# Minibinder mutations against a bacterial flavin reductase like domain-containing protein

Target sequence: MKLSAFNYGANAVSFIKNEKKYGMICAWSMQADYDKILMLLGAQSITGKNICKGDIIGVSALNESQQNVIDALGFIHSDDDDKFTNVKYTLNDSAILVDGASNRMIVEVIDILHLEGIEEDNLVYGVVKSFESNDSKKYTL

Starting design: GKSLRELIARIEASEGMRLSRDDALALIRAFNRETGIEVSEAVVDKVIERYREAMGNVGHLLKALPAEVAVSLLERFFNRTLRKFAEEQR

Co-folded model of the target and the binder:
């Protein structure tokens, strides 16, 4: 069975840690309160593996014209020096915020949750510390 | 042998979209046959690692796309990856 339960966006999850830029794409996400989000991040992602409780990360809800960001952060390897070459972004401390994204959030990771049946993927629970939006139409699946 | 795209379509349709070592070897062989490029099968473990990291980064999004679109994105990924390894081997 190929389950696709909801309408999804495409969210860039990106940050600097130990002087290295990390980025990936999250589709399986939800808002969990007025200021909290949940993101299920693939276990094999080097970016996802480098997210720990207490980290400050950027989360950018991409707009419909930002397939190039999906291509870069999704398919270019985290160790390749060209992963961010064609991604325009603003740096705020450790958070990478994708320029032009429909929403841009600075998120503090407050837990990594371990739910029954989610054996490998990381369910990241975060509190939104800063939020900005524009009028662009979100990338929608 | 199956085409590169047929092999990718089978992988995309599988639960978890897992890439076995045999699948990765078959992909390299299909790519070489279709393009005339000679990517060494010695890179098979590197191909697997790059695929796994890509699926970690974007695999959940691919699951939400129509199969035809997901297969096309994966085809571009494997072409880019294998061409890069071919250039490194020169």
């Amino acid at each position: 069975m190929k389950l696709s339960a909801f309408n999804y966006g495409a969210n860039a999850v990106s940050f600097i840690k130990n002087e290295k830029k990390y980025g990936m794409i999250c589709a399986w996400s939800m808002q969990a309160d007025y200021d909290k989000i949940l993101m299920l991040l693939g276990a094999q992602s080097i970016t996802g593996k480098n997210i720990c409780k207490g980290d400050i990360i950027g989360v950018s809800a991409l707009n419909e014209s930002q397939q190039n960001v999906i291509d870069a952060l999704g398919f270019i390897h985290s160790d390749d020096d060209d992963k961010f070459t064609n991604v325009k972004y603003t740096l705020n401390d450790s958070a990478i915020l994708v320029d032009g994204a429909s929403n841009r959030m600075i998120v503090e990771v407050i837990d990594i949750l371990h739910l029954e049946g989610i054996e490998e993927d990381n369910l990241v629970y975060g509190v939104v510390k800063s939020f900005e939006s524009n009028d662009s139409k979100k990338y929608t699946l | 042998g199956k085409s590169l795209r047929e092999l990718i379509a089978r992988i995309e349709a599988s639960e978890g979209m897992r890439l076995s070592r045999d699948d990765a070897l078959a992909l390299i062989r299909a790519f070489n046959r279709e393009t005339g490029i000679e990517v060494s099968e010695a890179v098979v473990d590197k191909v697997i690692e790059r695929y796994r990291e890509a699926m970690g980064n974007v695999g959940h999004l691919l699951k939400a796309l129509p199969a035809e679109v997901a297969v096309s994105l994966l085809e571009r990924f494997f072409n880019r990856t294998l061409r890069k390894f071919a250039e490194e081997q020169r």

All structures and effects on binding described here were computed predictions of the interface, not measurements.

## The hydrophobic face and the Gln44–Ser78 edge

Trial 1 set p.Val58Thr/p.Leu65Asn/p.Arg76Ala against the running best, then the starting design: predicted far worse. Binder Val58 had rested on target Ile25, Gly74 and Phe75, and threonine lost Ile25. Binder Asn65 put a polar amide against target Leu141, while Ala76 gave up the salt bridge to target Asp71. Each change could have contributed, and none was kept.

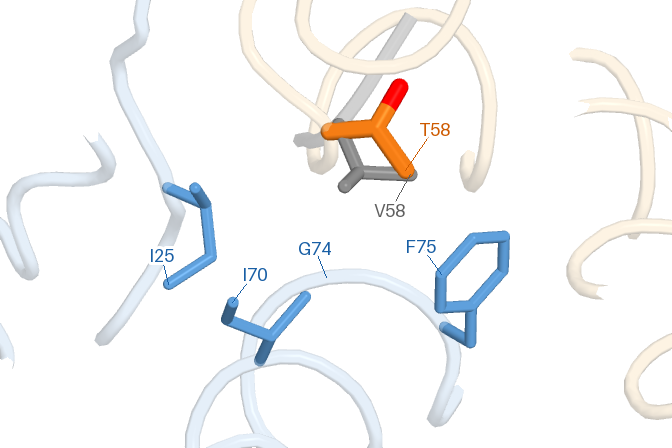
Binder p.Val58Thr beside target Ile25, Gly74 and Phe75, with the old side chain gray, the new one orange and target residues blue. In every panel, a dashed line is a polar contact in that particular model; the text counts only contacts that most of the models share.

Owing to p.Arg52Lys/p.Ala54Gly/p.Gly56Val in trial 2, the complex was predicted to weaken greatly. The variant could not be placed reliably, so its contacts were unknown. In binder helix 3, Arg52 had touched target Gln44, Ala54 had touched target Phe75, and Gly56 had made a backbone hydrogen bond with target Gly42. A branched valine may have crowded that close approach, or the new glycine may have loosened the helix.

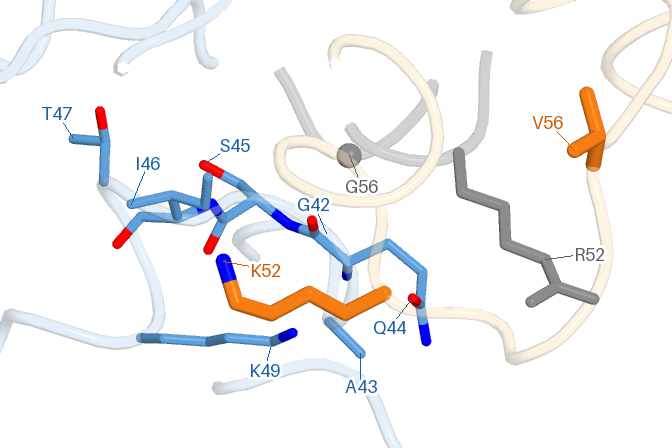
Binder p.Gly56Val and p.Arg52Lys, laid onto the earlier design's pose, near target Gly42, Gln44 and Ser45.

In trial 3, predicted binding after p.Glu53Lys was much weaker, with no dependable bound arrangement. Binder Glu53 had lain against target Ile46 and His77 and hydrogen-bonded to both the backbone and side chain of target Ser78. Lysine reverses the charge and cannot accept hydrogen bonds through its side chain, which probably made it a poor fit here.

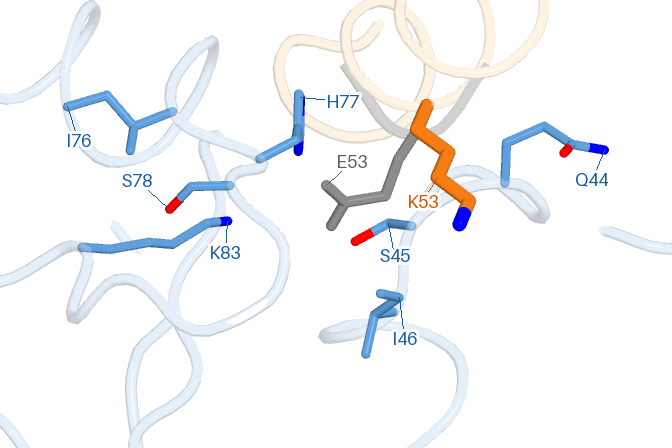
Binder p.Glu53Lys near target Ile46, His77 and Ser78.

## Around target Phe75

Trial 4 compared p.Leu62Trp/p.Phe77Tyr/p.Lys84Arg with the running best: far worse by prediction. Binder Trp62 and Tyr77 still met target Phe75, but binder Ala54 no longer did, and binder Glu49 left target His77. The salt bridge from binder position 84 moved from target Asp80 to Asp81, and binder Glu88 came near the like-charged Asp80. Crowding around Phe75 and charge repulsion were both plausible costs.

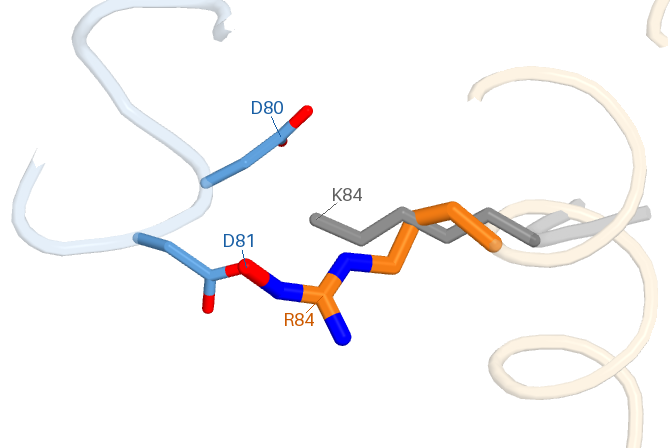
Binder p.Lys84Arg beside target Asp80 and Asp81.

With p.Leu74Val in trial 5, the modelled complex weakened. Leu74, in binder helix 5, had only grazed target Phe75, and the shorter valine made no lasting contact. Binder Arg80 also lost target Ile76 and Asp82. This suggested that the leucine helped position its helix, and valine is also the poorer helix former.

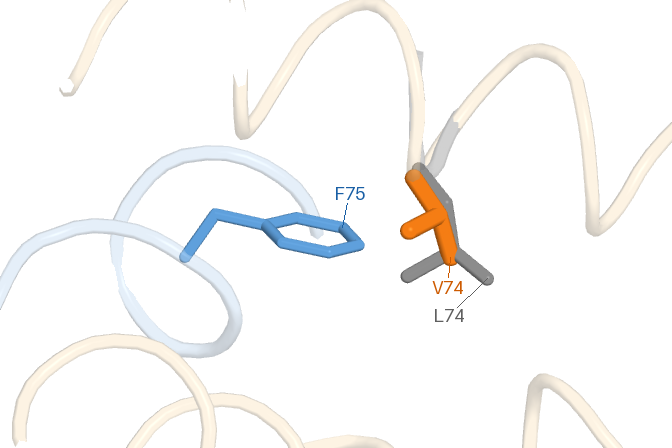
Binder p.Leu74Val near target Phe75.

Binding after p.Glu12Asn/p.Leu62Met/p.Arg80Lys, in trial 6, was expected to be much weaker. Binder Asn12 replaced a salt bridge to target Lys2 with hydrogen bonds. Binder Met62 stayed on target Phe75, though binder Leu73 came off it. Lys80 in the binder retained neither the arginine's packing on target Ile76 nor its salt bridge to target Asp82. The cost could not be assigned to one mutation.

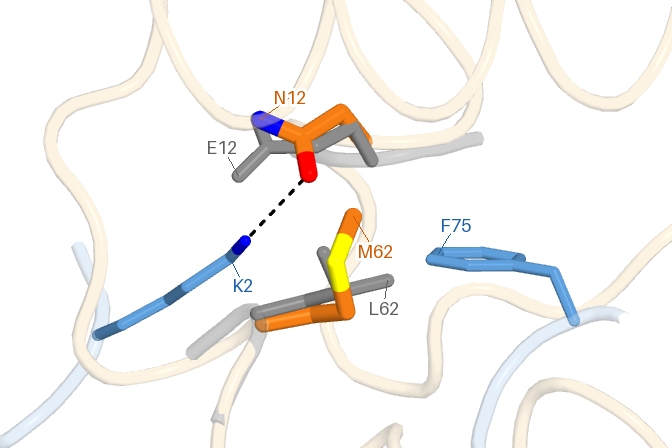
Binder p.Leu62Met and p.Glu12Asn with target Phe75 and Lys2.

## The Trp28 and His77 flanks

For trial 7, p.Glu12Tyr/p.His60Val/p.Arg80Leu was weighed against the running best: predicted far worse, with no trustworthy placement. Binder His60 had packed against target Trp28 and Leu40 and hydrogen-bonded to Asp121 and the Leu40 backbone. Valine offers neither a ring nor polar side-chain atoms. The other two mutations removed the charges that had paired with target Lys2 and Asp82, so several losses may have added up.

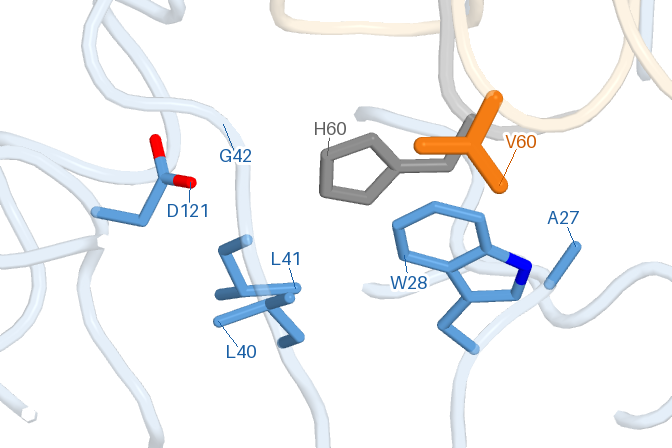
Binder p.His60Val among target Trp28, Leu40 and Asp121.

After p.Glu49Leu/p.Arg50Tyr/p.Arg52Asn in trial 8, the complex was predicted to hold about as before, and the running best was retained. Binder Leu49 lost the hydrogen bond to target His77 and only brushed it. Binder Tyr50 packed on His77 without the old salt bridge to target Asp80, and Asn52 still met target Gln44. Binder Glu53 gained a hydrogen bond to His77 and packing on target Ser78, perhaps offsetting the losses.

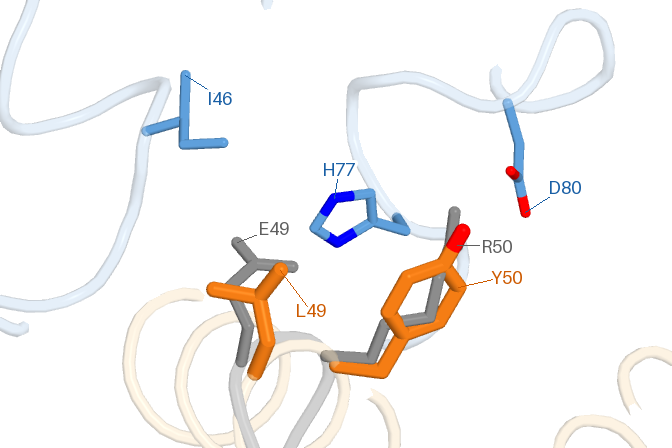
Binder p.Arg50Tyr and p.Glu49Leu near target Ile46, His77 and Asp80.

In trial 9, computed binding after p.Val43Asp/p.Glu49Asp/p.Lys84Arg was much weaker. Binder position 43 made no stable target contact with either side chain, and the shorter Asp49 scarcely reached target His77. Binder Arg84 bridged both target Asp80 and Asp81, but binder His60 lost its bond to target Asp121. Replacing a hydrophobic residue with aspartate may have unsettled binder helix 3, a cost the contacts would not show directly.

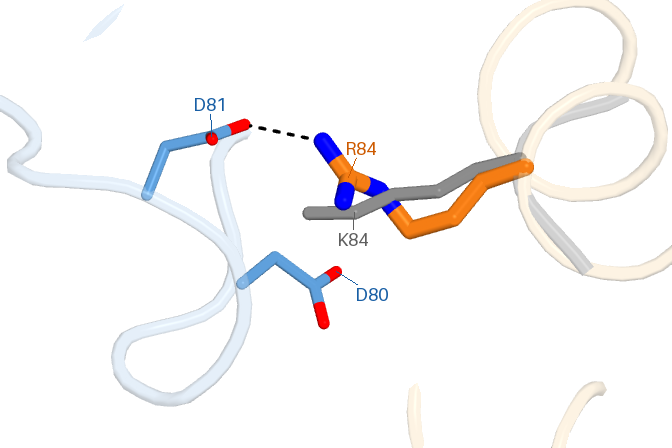
Binder p.Lys84Arg with target Asp80 and Asp81.

Trial 10 set p.Ala64Phe against the running best: predicted about equivalent, and not adopted. Ala64, in binder helix 4, had touched target Tyr8 and Leu141, and the ring added target Ser4 and Trp28. Meanwhile, binder Glu12 lost its salt bridge to target Lys2, and binder Gly56 and His60 lost hydrogen bonds to the target backbone. The site apparently had room for bulk, with gains and losses cancelling.

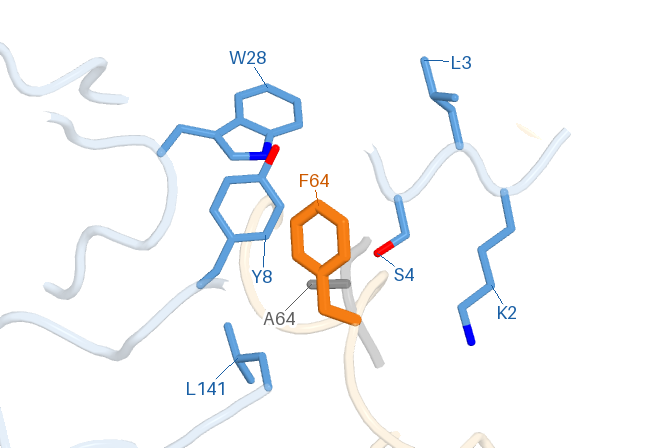
Binder p.Ala64Phe among target Ser4, Tyr8, Trp28 and Leu141.

## The central contacts and their borders

Owing to p.Arg52Lys/p.Asn57Asp/p.Arg80Tyr in trial 11, the complex was expected to weaken. Binder Lys52 still touched target Gln44. Binder Asp57 preserved the asparagine's contacts with target Met24, Ile25, Ser45 and Gly74 and added a salt bridge to target Lys83. Binder Tyr80 exchanged the bridge to target Asp82 for a hydrogen bond to Asp81, while binder Ala54 and Leu62 left target Phe75. The new ion pair may not have repaid the cost of partly burying a charge.

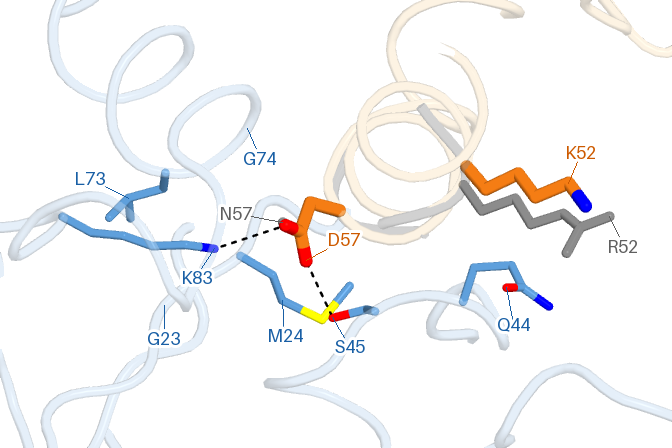
Binder p.Asn57Asp and p.Arg52Lys near target Met24, Gln44, Ser45 and Lys83.

Predicted binding after p.Leu62Met in trial 12 was about the same, and the leucine was retained. Binder Met62 covered target Phe75 as leucine had, consistent with their similar size and hydrophobicity. Binder Gly56 and His60 lost hydrogen bonds to the target backbone at no evident cost. The drop in trial 6 therefore more likely came from the other two mutations, or from the combination.

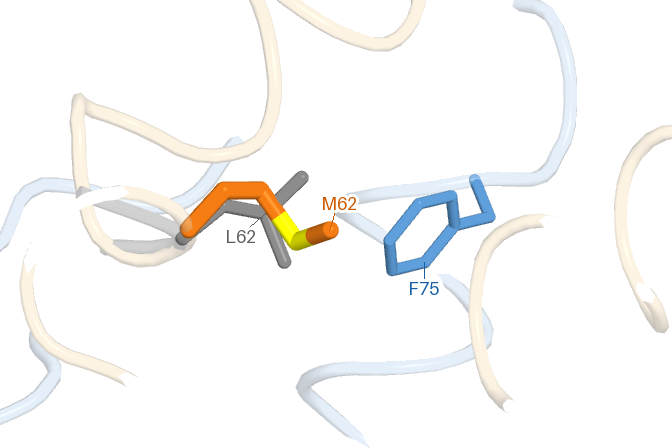
Binder p.Leu62Met against target Phe75.

Trial 13 compared p.Arg50Lys with the running best: far worse by prediction. Binder Lys50 still touched target His77 but lost the salt bridge to target Asp80. Binder Glu49 also left His77, and binder Arg80 left target Ile76. The bridge alone was an incomplete explanation, since the Tyr50 variant in trial 8 had managed without it. Possibly the flat groups of arginine and tyrosine both supported His77 better than a flexible lysine.

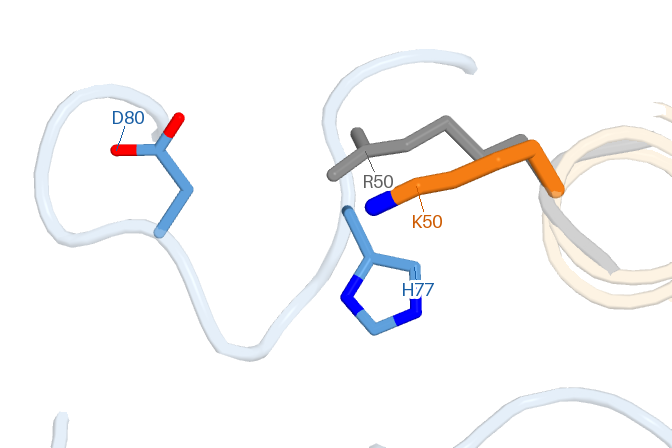
Binder p.Arg50Lys beside target His77 and Asp80.

With p.Leu65Asp in trial 14, the modelled complex weakened sharply. This residue, in the loop after binder helix 4, still lay against target Leu141, but now as a carboxylate on a hydrocarbon side chain. Shielding that charge from water was probably costly, and the polar Asn65 in trial 1 may have had a related problem. Farther away, binder Arg80 and Lys84 lost their salt bridges to target Asp82 and Asp80.

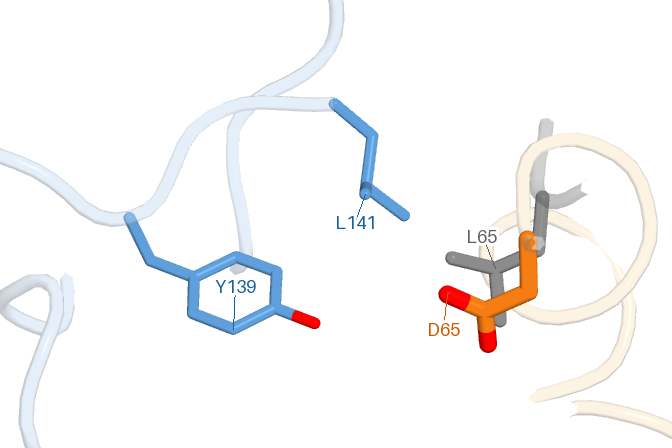
Binder p.Leu65Asp near target Tyr139 and Leu141.

Binding after p.Arg50Lys/p.Met55Phe/p.Phe77Arg, in trial 15, was predicted to be much weaker, and no reliable complex emerged. Binder Met55 had skimmed target Phe75, while binder Phe77 had packed against it. Arginine at 77 would have brought a charge into that hydrophobic cluster. Binder Lys50 had already been very costly alone, however, so the effects of the other two mutations remained unresolved.

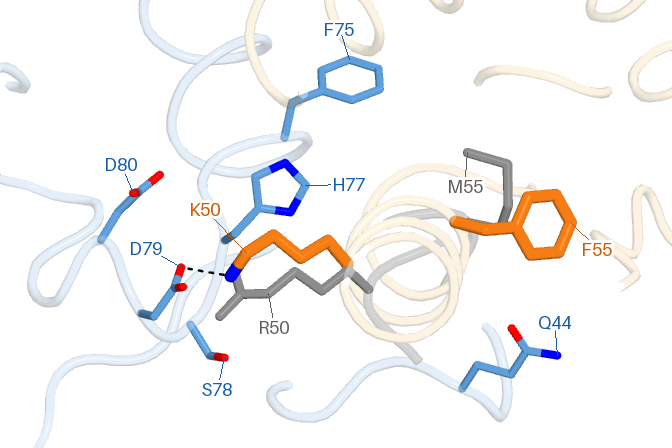
Binder p.Arg50Lys and p.Met55Phe near target Phe75, His77 and Asp80.

## The Ser45–Ser78 site and the Tyr8 patch

In trial 16, p.Glu53Asp/p.Leu62Tyr/p.Lys63Tyr was weighed against the running best: predicted worse. Binder Asp53 gave up the hydrogen bonds to target Ser78, bonded to the target Ile46 backbone instead, and packed on Ser45 and His77. Binder Tyr62 stayed on target Phe75, though binder Leu73 lost it. Binder Tyr63 kept target Trp28 and added contacts with Lys2 and the Leu3 backbone. The contacts did not single out a cause.

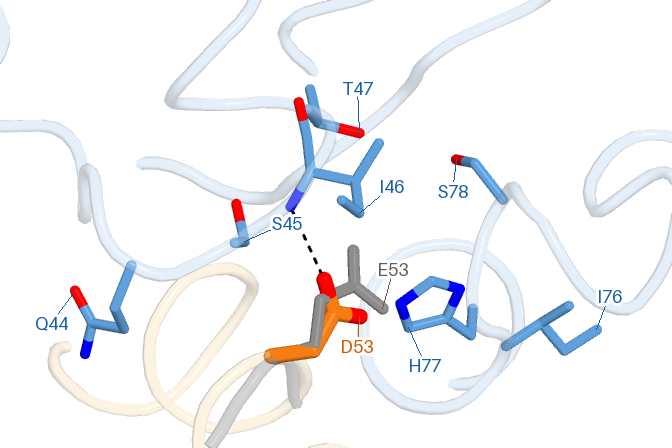
Binder p.Glu53Asp near target Ser45, Ile46, His77 and Ser78.

Owing to p.Glu53Asp alone in trial 17, the complex was predicted to strengthen, and this variant became the running best. The shorter binder side chain again traded target Ser78 for the Ile46 backbone and lay on Ser45 and His77. Binder Arg52 gained a salt bridge to target Glu120, and binder Arg50 and Lys84 packed on target Asp80, although binder Ala54, Leu61 and Arg80 each lost a contact. Aspartate seemingly offered another way to seat a carboxylate here. This also pointed to one or both tyrosines as the liability in trial 16.

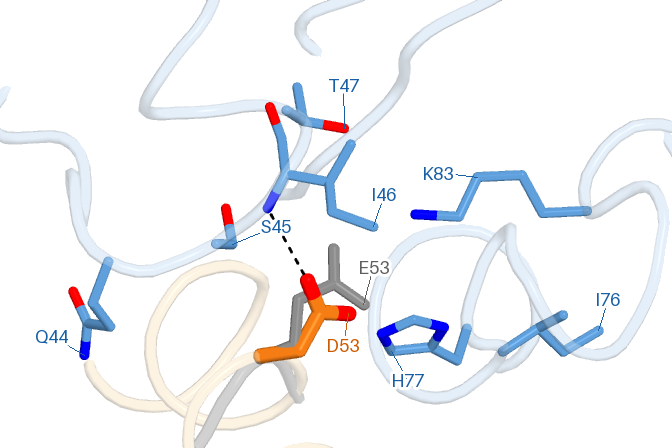
Binder p.Glu53Asp among target Ser45, Ile46 and His77.

In trial 18, computed binding after p.Asn57Asp/p.Ala64Val/p.Arg80Tyr was weaker than for the Asp53 design, which remained the running best. Binder Asp57 again bridged to target Lys83, and binder Tyr80 packed on target Ile76, which the arginine had only grazed. Binder Val64 kept target Tyr8 but lost Leu141, and binder Glu49 left target His77. Asp57 and Tyr80 had now appeared together in two variants predicted to be weaker, casting suspicion on the pair without separating them.

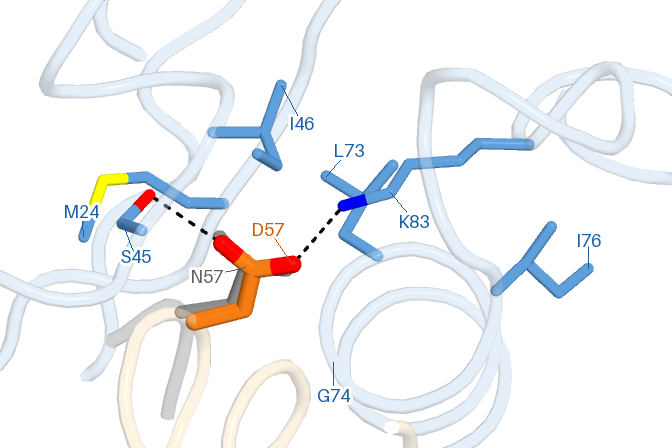
Binder p.Asn57Asp near target Met24, Ser45, Gly74 and Lys83.

Trial 19 set p.Asp53Glu/p.Ala64Val/p.Leu65Met against the running best: predicted better, and all three were kept. The restored binder Glu53 regained its hydrogen bonds to target Ser78. Binder Val64 sat on target Tyr8, and Met65 kept a hydrophobic contact with target Leu141. The backbone of binder His60 bonded to target Trp28, and binder Ala54 and Leu61 returned to target Phe75 and Ala10, while the bridge to target Glu120 disappeared. Valine and methionine may have seated this end of helix 4 better, but neither was tried alone.

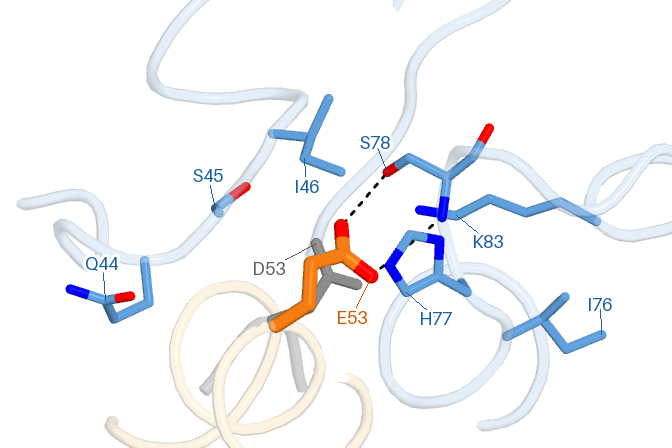
Binder p.Asp53Glu among target Ile46, His77 and Ser78.

## The interface as a whole

The best design overall came from trial 19. It differed from the start only by p.Ala64Val/p.Leu65Met, was predicted to bind better, and had a confidently modelled interface.

Final design: GKSLRELIARIEASEGMRLSRDDALALIRAFNRETGIEVSEAVVDKVIERYREAMGNVGHLLKVMPAEVAVSLLERFFNRTLRKFAEEQR

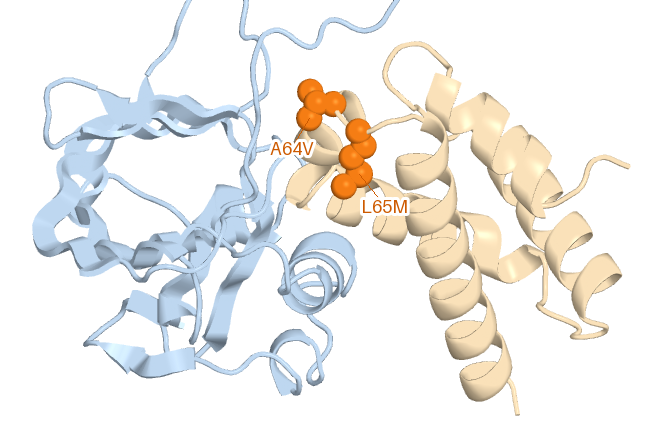
The whole final complex, with the target pale blue, the binder pale orange and the side chains that differ from the start as orange spheres.

The predictions favored hydrophobic cover for target Phe75, supplied by binder Ala54, Val58, Leu62, Leu73 and Phe77, with Leu61 on the nearby Ala10, Ala27, Ile70 and Leu141. Methionine was tolerated at binder position 62, whereas larger aromatics there appeared only in variants predicted to be weaker. Target Tyr8 and Leu141 suited nonpolar side chains at binder positions 64 and 65, best of all the valine and methionine pair.

Among polar contacts, the predictions favored a carboxylate at binder position 53, either glutamate or aspartate, and arginine over lysine at 50, beside target His77 and Asp80. Binder Asn57 on target Ile25 and Ser45, and binder His60 on target Trp28, Leu40 and Asp121, stayed in every improved design, though neither was changed alone. Binder Glu49, Arg50 and Arg52 could be replaced together at little predicted cost.

The clearest things to avoid were lysine at binder position 50 or 53, aspartate at 65 and valine at 74. Extra contacts or an added salt bridge did not by themselves improve predicted binding.